The target is a tetratricopeptide repeat protein from Saccharophagus degradans: MNNRIIFSVLLMLSSVCFAQSDFDRAEHLRMKKDYEEAIKHYYIAFESGSPEAAHWLGAFYYDGVGVPKNAAVAGAYFYAAANAGVVGSMVYLANMHISGNGVSKNCKKAEEWIRKFSNGSMPLAWVEQIADCKEKI

The starting binder is a nanobody, numbered sequentially along its chain: QVQLQESGGGLVQPGGSLRLSCAASGSVFLIAGIGWYRQVPGKERELVATIYSNGRTLFADSARGRFTISRGNAKNTVYLQMNNLKPEDTAVYYCWSRSYLSPVPDTWGQGTQVTVSS

Computed backbone of the complex, before any changes:
Amino acid sequence: MNNRIIFSVLLMLSSVCFAQSDFDRAEHLRMKKDYEEAIKHYYIAFESGSPEAAHWLGAFYYDGVGVPKNAAVAGAYFYAAANAGVVGSMVYLANMHISGNGVSKNCKKAEEWIRKFSNGSMPLAWVEQIADCKEKI
Amino acid sequence: QVQLQESGGGLVQPGGSLRLSCAASGSVFLIAGIGWYRQVPGKERELVATIYSNGRTLFADSARGRFTISRGNAKNTVYLQMNNLKPEDTAVYYCWSRSYLSPVPDTWGQGTQVTVSS
Repeated sequence: MNNRIIFSVLLMLSSVCFAQSDFDRAEHLRMKKDYEEAIKHYYIAFESGSPEAAHWLGAFYYDGVGVPKNAAVAGAYFYAAANAGVVGSMVYLANMHISGNGVSKNCKKAEEWIRKFSNGSMPLAWVEQIADCKEKI
Repeated sequence: QVQLQESGGGLVQPGGSLRLSCAASGSVFLIAGIGWYRQVPGKERELVATIYSNGRTLFADSARGRFTISRGNAKNTVYLQMNNLKPEDTAVYYCWSRSYLSPVPDTWGQGTQVTVSS
């Protein structure tokens, strides 16, 4: 019984280690502008539990760097990363829900993401954008 | 926008130490990673060390065990502590940052010269 728990913990630790190794390789490849290969390693890191890798996959699809642009695919990756606490993905989702780009326009969902990365407050920089979003529905 | 300002370079004897500082300003909560690259004339820039917003660090093999990277109290300043410096560490050191909102464009400092002379 304890051996199964210890074995499961070791497997989890091993998965986190592999995710970080592939993430680091992806970062090196990106710096060399080898975006297609970097994306492959971000994907391996994502499959091994890296929410930061999900964020960067989302960003690459959002801008169409190394892959054809696809805002809907980007949104799916951003949701995976944002639900795991990646602030950058929350910012992307807020903007995407304000504009309806890759996800449905949803001013309330955008506001929820903004409050989440702002500890419950609505920063002044976002007040006008949310007001405009609600007015144009 | 993020702006980066390096300091702390200079001339040092082999075996000596230097501490580089990188002060970031602007939209600093969007920094996903900040760190250091170096460049020897006629060669490509190479990674030295990076610290990510989640606290993870990444080191080049040449830096591992001799260099450390850390954040200041306000999280707007990153320090590279370089110990047991060797002539091979002579280069221009660039502070570098990556924004969460940019998969490709990065922000670079102007560079600071480190010279290790025997």

Every structure and every change in binding here comes from prediction, not measurement.

## Swaps in two loops

Our first design is L58N/Y100W/V104T. In CDR2, L58 rests against target D24. In CDR3, Y100 meets target H55, W56, V86 and G88, and V104 meets target Y35 and V65. Is binding tightened or loosened?

Tightened, the prediction says, and this becomes the baseline. W100 keeps the tyrosine's contacts, including a backbone hydrogen bond to target H55, and adds target E52. N58 keeps its partner, T104 has no stable one, and binder Y52 loses target E27. The larger ring may supply the gain, but no swap is tested alone.

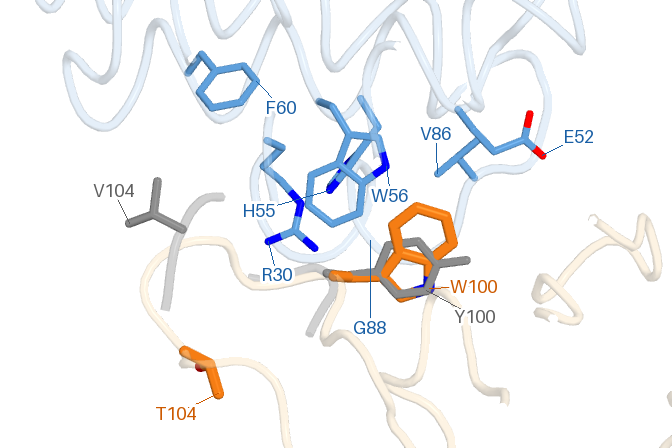
Y100W/V104T, with old side chains gray, new ones orange, and target residues including E52, H55 and W56 blue. In every panel, a dashed line is a polar contact in that particular model; some don't hold up in repeat predictions, and the text doesn't count them.

## Serine 102

Binder S102, in CDR3, makes a backbone hydrogen bond to target Y92. Is S102V a poorer binder than the baseline?

Yes, it is predicted to be poorer, so serine stays. Valine keeps the bond and adds contacts with target W56, A59 and F60. These do not explain the loss, though a branched side chain might strain the loop.

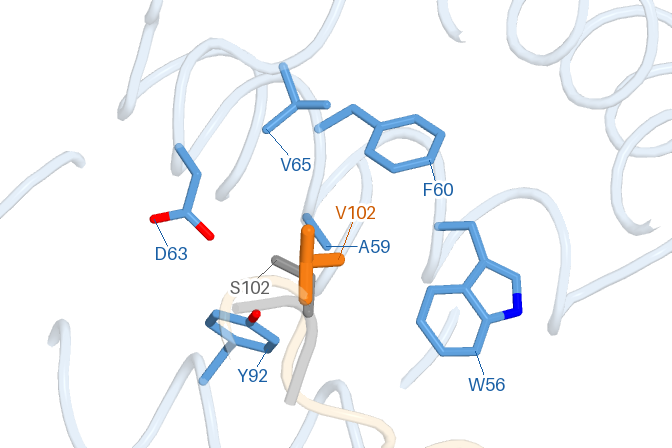
S102V with target W56, A59, F60 and Y92.

## Three polar contacts

Binder N54 hydrogen-bonds to target E52, R56 touches target Q20 and forms a salt bridge with target D24, and D106 pairs with target R30. Tighter or looser binding after N54D/R56F/D106Q?

Far looser, as computed, and the baseline stands. No reliable bound structure emerges. Probably the charges no longer match: the swaps remove both salt bridges and put an acid beside target E52. Their separate costs are unknown.

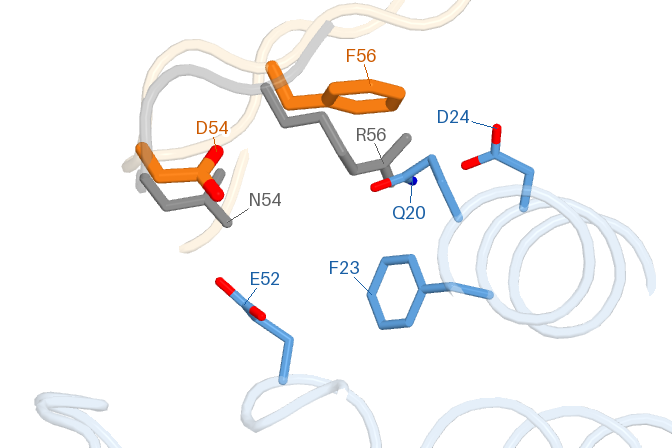
N54D/R56F with target Q20, F23, D24 and E52.

## Asparagine 58

Binder N58 lies against target D24. With N58Q, one methylene longer, is binding tightened or loosened?

Greatly loosened, by the look of the model, so we keep asparagine. Glutamine still touches target D24, and the contacts leave this large drop unexplained.

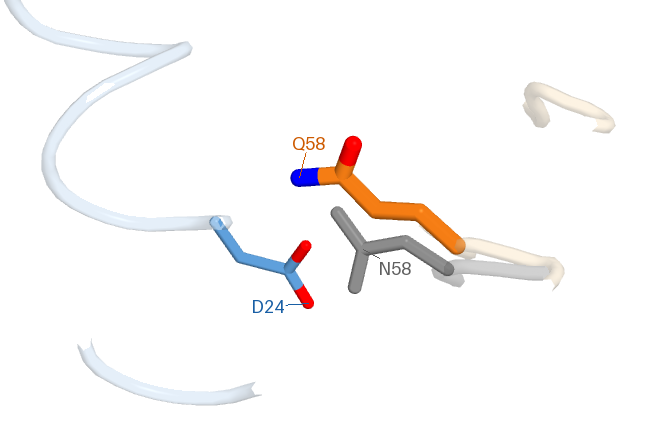
N58Q beside target D24.

## Arginine 98

In CDR3, R98 forms a salt bridge with target E27, hydrogen-bonds to target Y42, and lies against target W56 and the likewise positive R30. Is the uncharged R98F a poorer binder than the baseline?

Yes, far poorer by prediction, and it is set aside. The nanobody cannot be placed with confidence. Phenylalanine can make neither polar bond, which presumably outweighs any relief from repulsion.

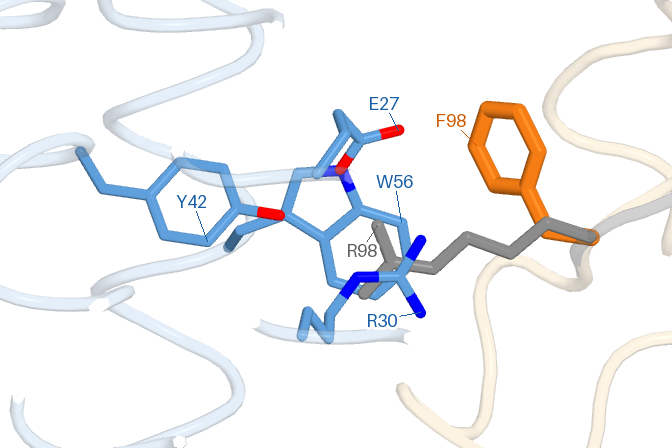
R98F with target E27, R30, Y42 and W56.

## Phenylalanine 29

Over in CDR1, F29 only grazes target V87. Tighter or looser binding after F29S?

Much tighter, according to the prediction, and this design is the new baseline. Yet serine makes no lasting contact with the target, so no new bond accounts for the gain. Perhaps losing a bulky, little-used ring lets the loop settle more comfortably.

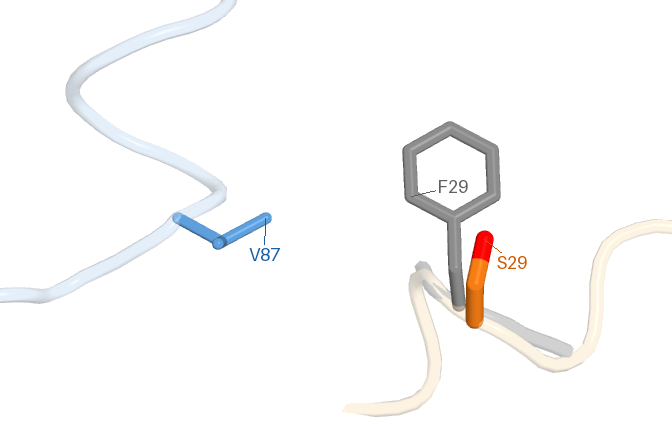
F29S and target V87.

## Leucine 30

Next door, binder L30 just brushes target V91. With L30T, is binding tightened or loosened?

Loosened, in the model, so leucine remains. Threonine finds no stable partner, although binder R98 gains packing against target E27. The cause is unclear; leucine may help shape CDR1. Light contact alone does not tell us that a residue is dispensable.

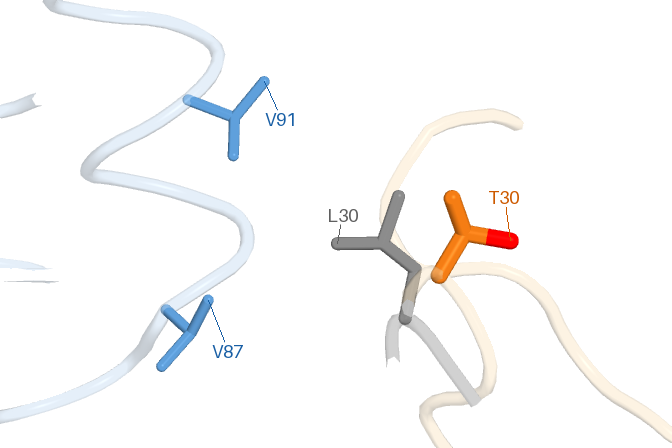
L30T with target V87 and V91.

## Serine 99

In CDR3, S99 has only glancing contact with target W56. Is S99K a poorer binder than the baseline?

Yes, it is expected to be much poorer, and we leave it behind. Lysine gains a salt bridge with target D63, but the nanobody shifts. Binder S29 and L30 find new partners, while A32, Y37 and Y52 lose target W56, M31 and F23, respectively. The new contacts seem not to repay that lost packing.

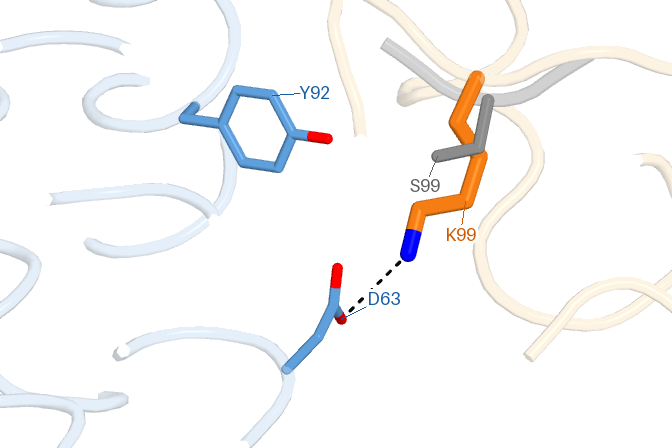
S99K with target D63 and Y92, the old binder overlaid on the new pose.

## Glycine at 98

Recall that binder R98 engages target E27, R30, Y42 and W56. R98G removes its side chain altogether. Tighter or looser?

Far looser, the calculation says, so arginine stays. Glycine holds nothing steadily, while binder Y52 and W96 pick up target E27 and M31, respectively. Since both a ring and a gap fare badly, arginine's polar bonds are probably what this site needs.

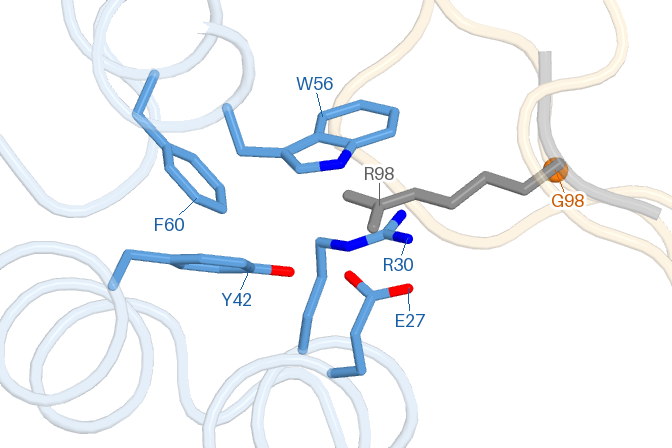
R98G with target E27, R30, Y42, W56 and F60.

## Proline 103

In CDR3, P103 sits against target A59 and F60. Does P103V tighten binding or loosen it?

Seemingly neither: predicted binding is about equal, and the baseline keeps proline. Valine preserves both contacts, reaches target V65 and makes a backbone hydrogen bond to target R30. Either compact, nonpolar residue appears to suit this patch, with the added contacts perhaps offsetting lost rigidity.

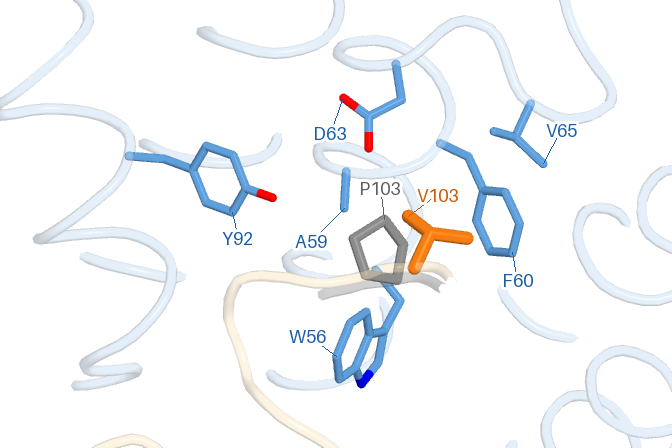
P103V with target A59, F60 and V65.

## A swap in each loop

Binder A32 touches target W56, Y52 touches target F23, and R98 pairs with target E27. Is A32I/Y52N/R98E a poorer binder than the baseline?

Yes, far poorer as modelled, and none of it is kept. There is no dependable complex to inspect. Glutamate would likely repel target E27, consistent with the other losses at 98, but crowding at 32 or the missing ring at 52 could contribute.

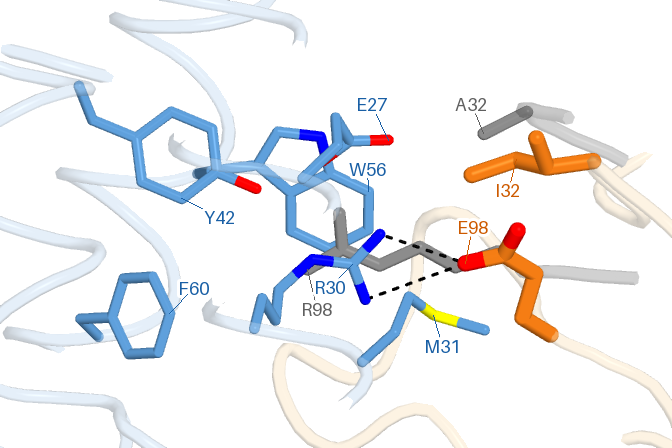
A32I/R98E with target E27, R30, Y42 and W56.

## Redistributing bulk

Binder Y52 leans on target F23, and S99 skims target W56. Binder L101 lies against target V91 and Y92, with a backbone hydrogen bond to the latter. Tighter or looser after Y52A/S99G/L101W?

Much looser, by prediction, leaving the baseline unchanged. The bound arrangement is too uncertain to read. Alanine may give up packing, glycine may slacken CDR3, and tryptophan may be too large; we cannot separate these effects.

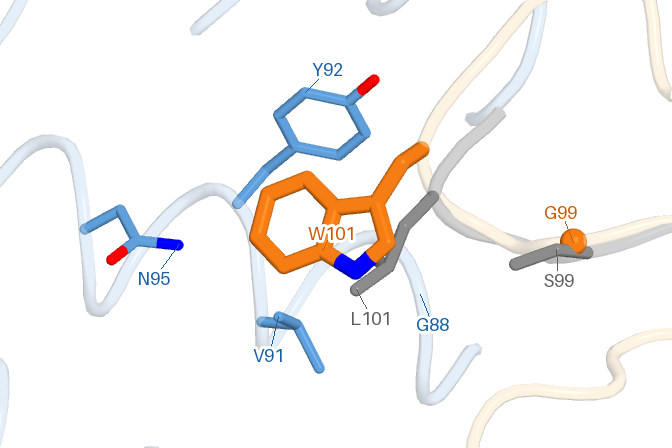
S99G/L101W with target G88, V91, Y92 and N95.

## Leucine 101

Now take binder L101 alone, against the target helix carrying V91 and Y92. With L101F, is binding tightened or loosened?

Sharply loosened, the model suggests, so leucine is retained. Phenylalanine touches both residues but loses its backbone hydrogen bond to target Y92, while binder S102 gains one. Binder W100 loses target E52, and P103 trades target A59 and F60 for D63. The ring apparently disturbs the seating of the surrounding loop.

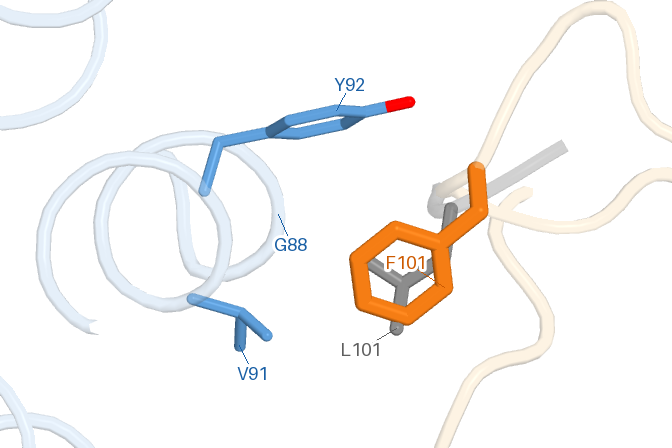
L101F with target G88, V91 and Y92.

## Tryptophan 96

At the base of CDR3, W96 only just reaches target R30 and M31. Is W96M a poorer binder than the baseline?

Yes, its computed binding is poorer, and tryptophan stays. Methionine does settle against target M31, but binder A32, Y37 and R98 lose their packing with target W56, M31 and R30, respectively. The tryptophan may serve mainly to brace its neighbours.

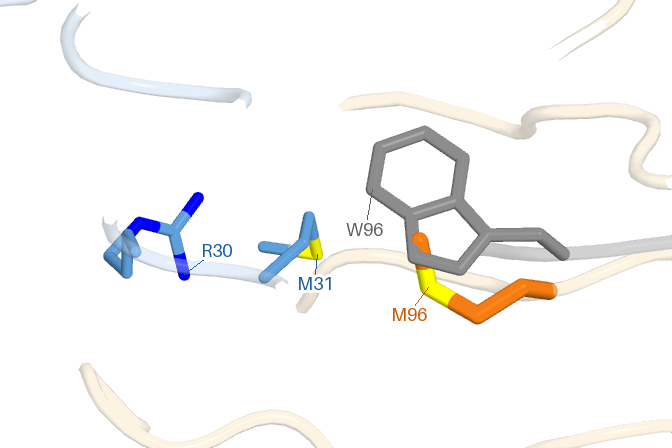
W96M with target R30 and M31.

## Two rings and an acid

Binder A32 meets target W56, G55 has no regular partner, and W100 spans target E52, H55, W56, V86 and G88. Tighter or looser after A32F/G55D/W100Y?

Looser, in the prediction, so the baseline holds. F32 keeps target W56 and adds target F23 and E52, while D55 remains unengaged. Y100 lacks the tryptophan's contacts with target E52 and W56. The rings may compete for one surface, though no single swap can be blamed.

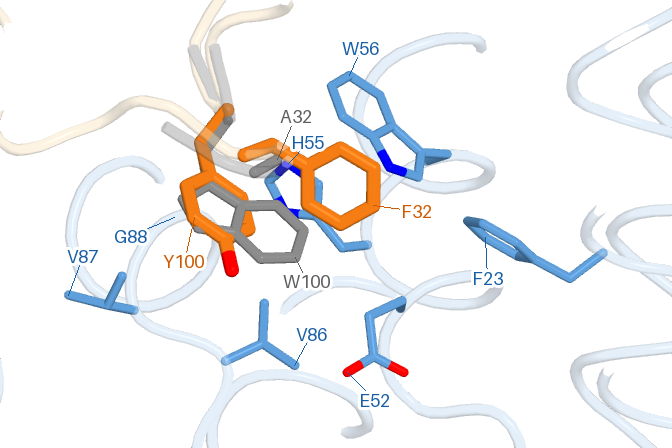
A32F/W100Y with target F23, E52, H55 and W56.

## What does this target want?

The best design overall is F29S/L58N/Y100W/V104T, predicted to bind far better than the start: QVQLQESGGGLVQPGGSLRLSCAASGSVSLIAGIGWYRQVPGKERELVATIYSNGRTNFADSARGRFTISRGNAKNTVYLQMNNLKPEDTAVYYCWSRSWLSPTPDTWGQGTQVTVSS

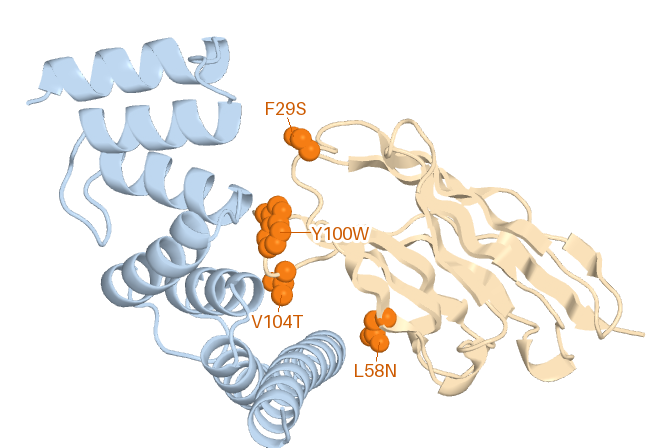
The final complex, target pale blue and binder pale orange, with side chains that differ from the start as orange spheres.

The predictions favor a CDR3 fitted closely to a largely helical surface. It wants arginine at 98 for target E27 and Y42, and a broad aromatic at 100 over target H55 and W56, though tryptophan's advantage is never isolated. Leucine at 101 suits target V91 and Y92, and proline or valine at 103 suits target A59 and F60.

Around that core, the confidently modelled complex pairs binder E44, R56 and D106 with the opposite charges of target K32, D24 and R30, and binder N54 hydrogen-bonds to target E52. Binder A32 meets target W56, while the aromatics Y52, Y37 and W108 cover target F23 and M31. The predictions also prefer serine to phenylalanine at binder position 29, the clearest single gain, and asparagine to glutamine at 58.

They discourage replacing binder R98, stripping the polar contacts together, and putting lysine at 99, a ring at 101 or valine at 102. They favor leaving binder L30 and W96 in place, however lightly these touch. An added contact is no promise of tighter predicted binding, especially when its neighbours lose theirs.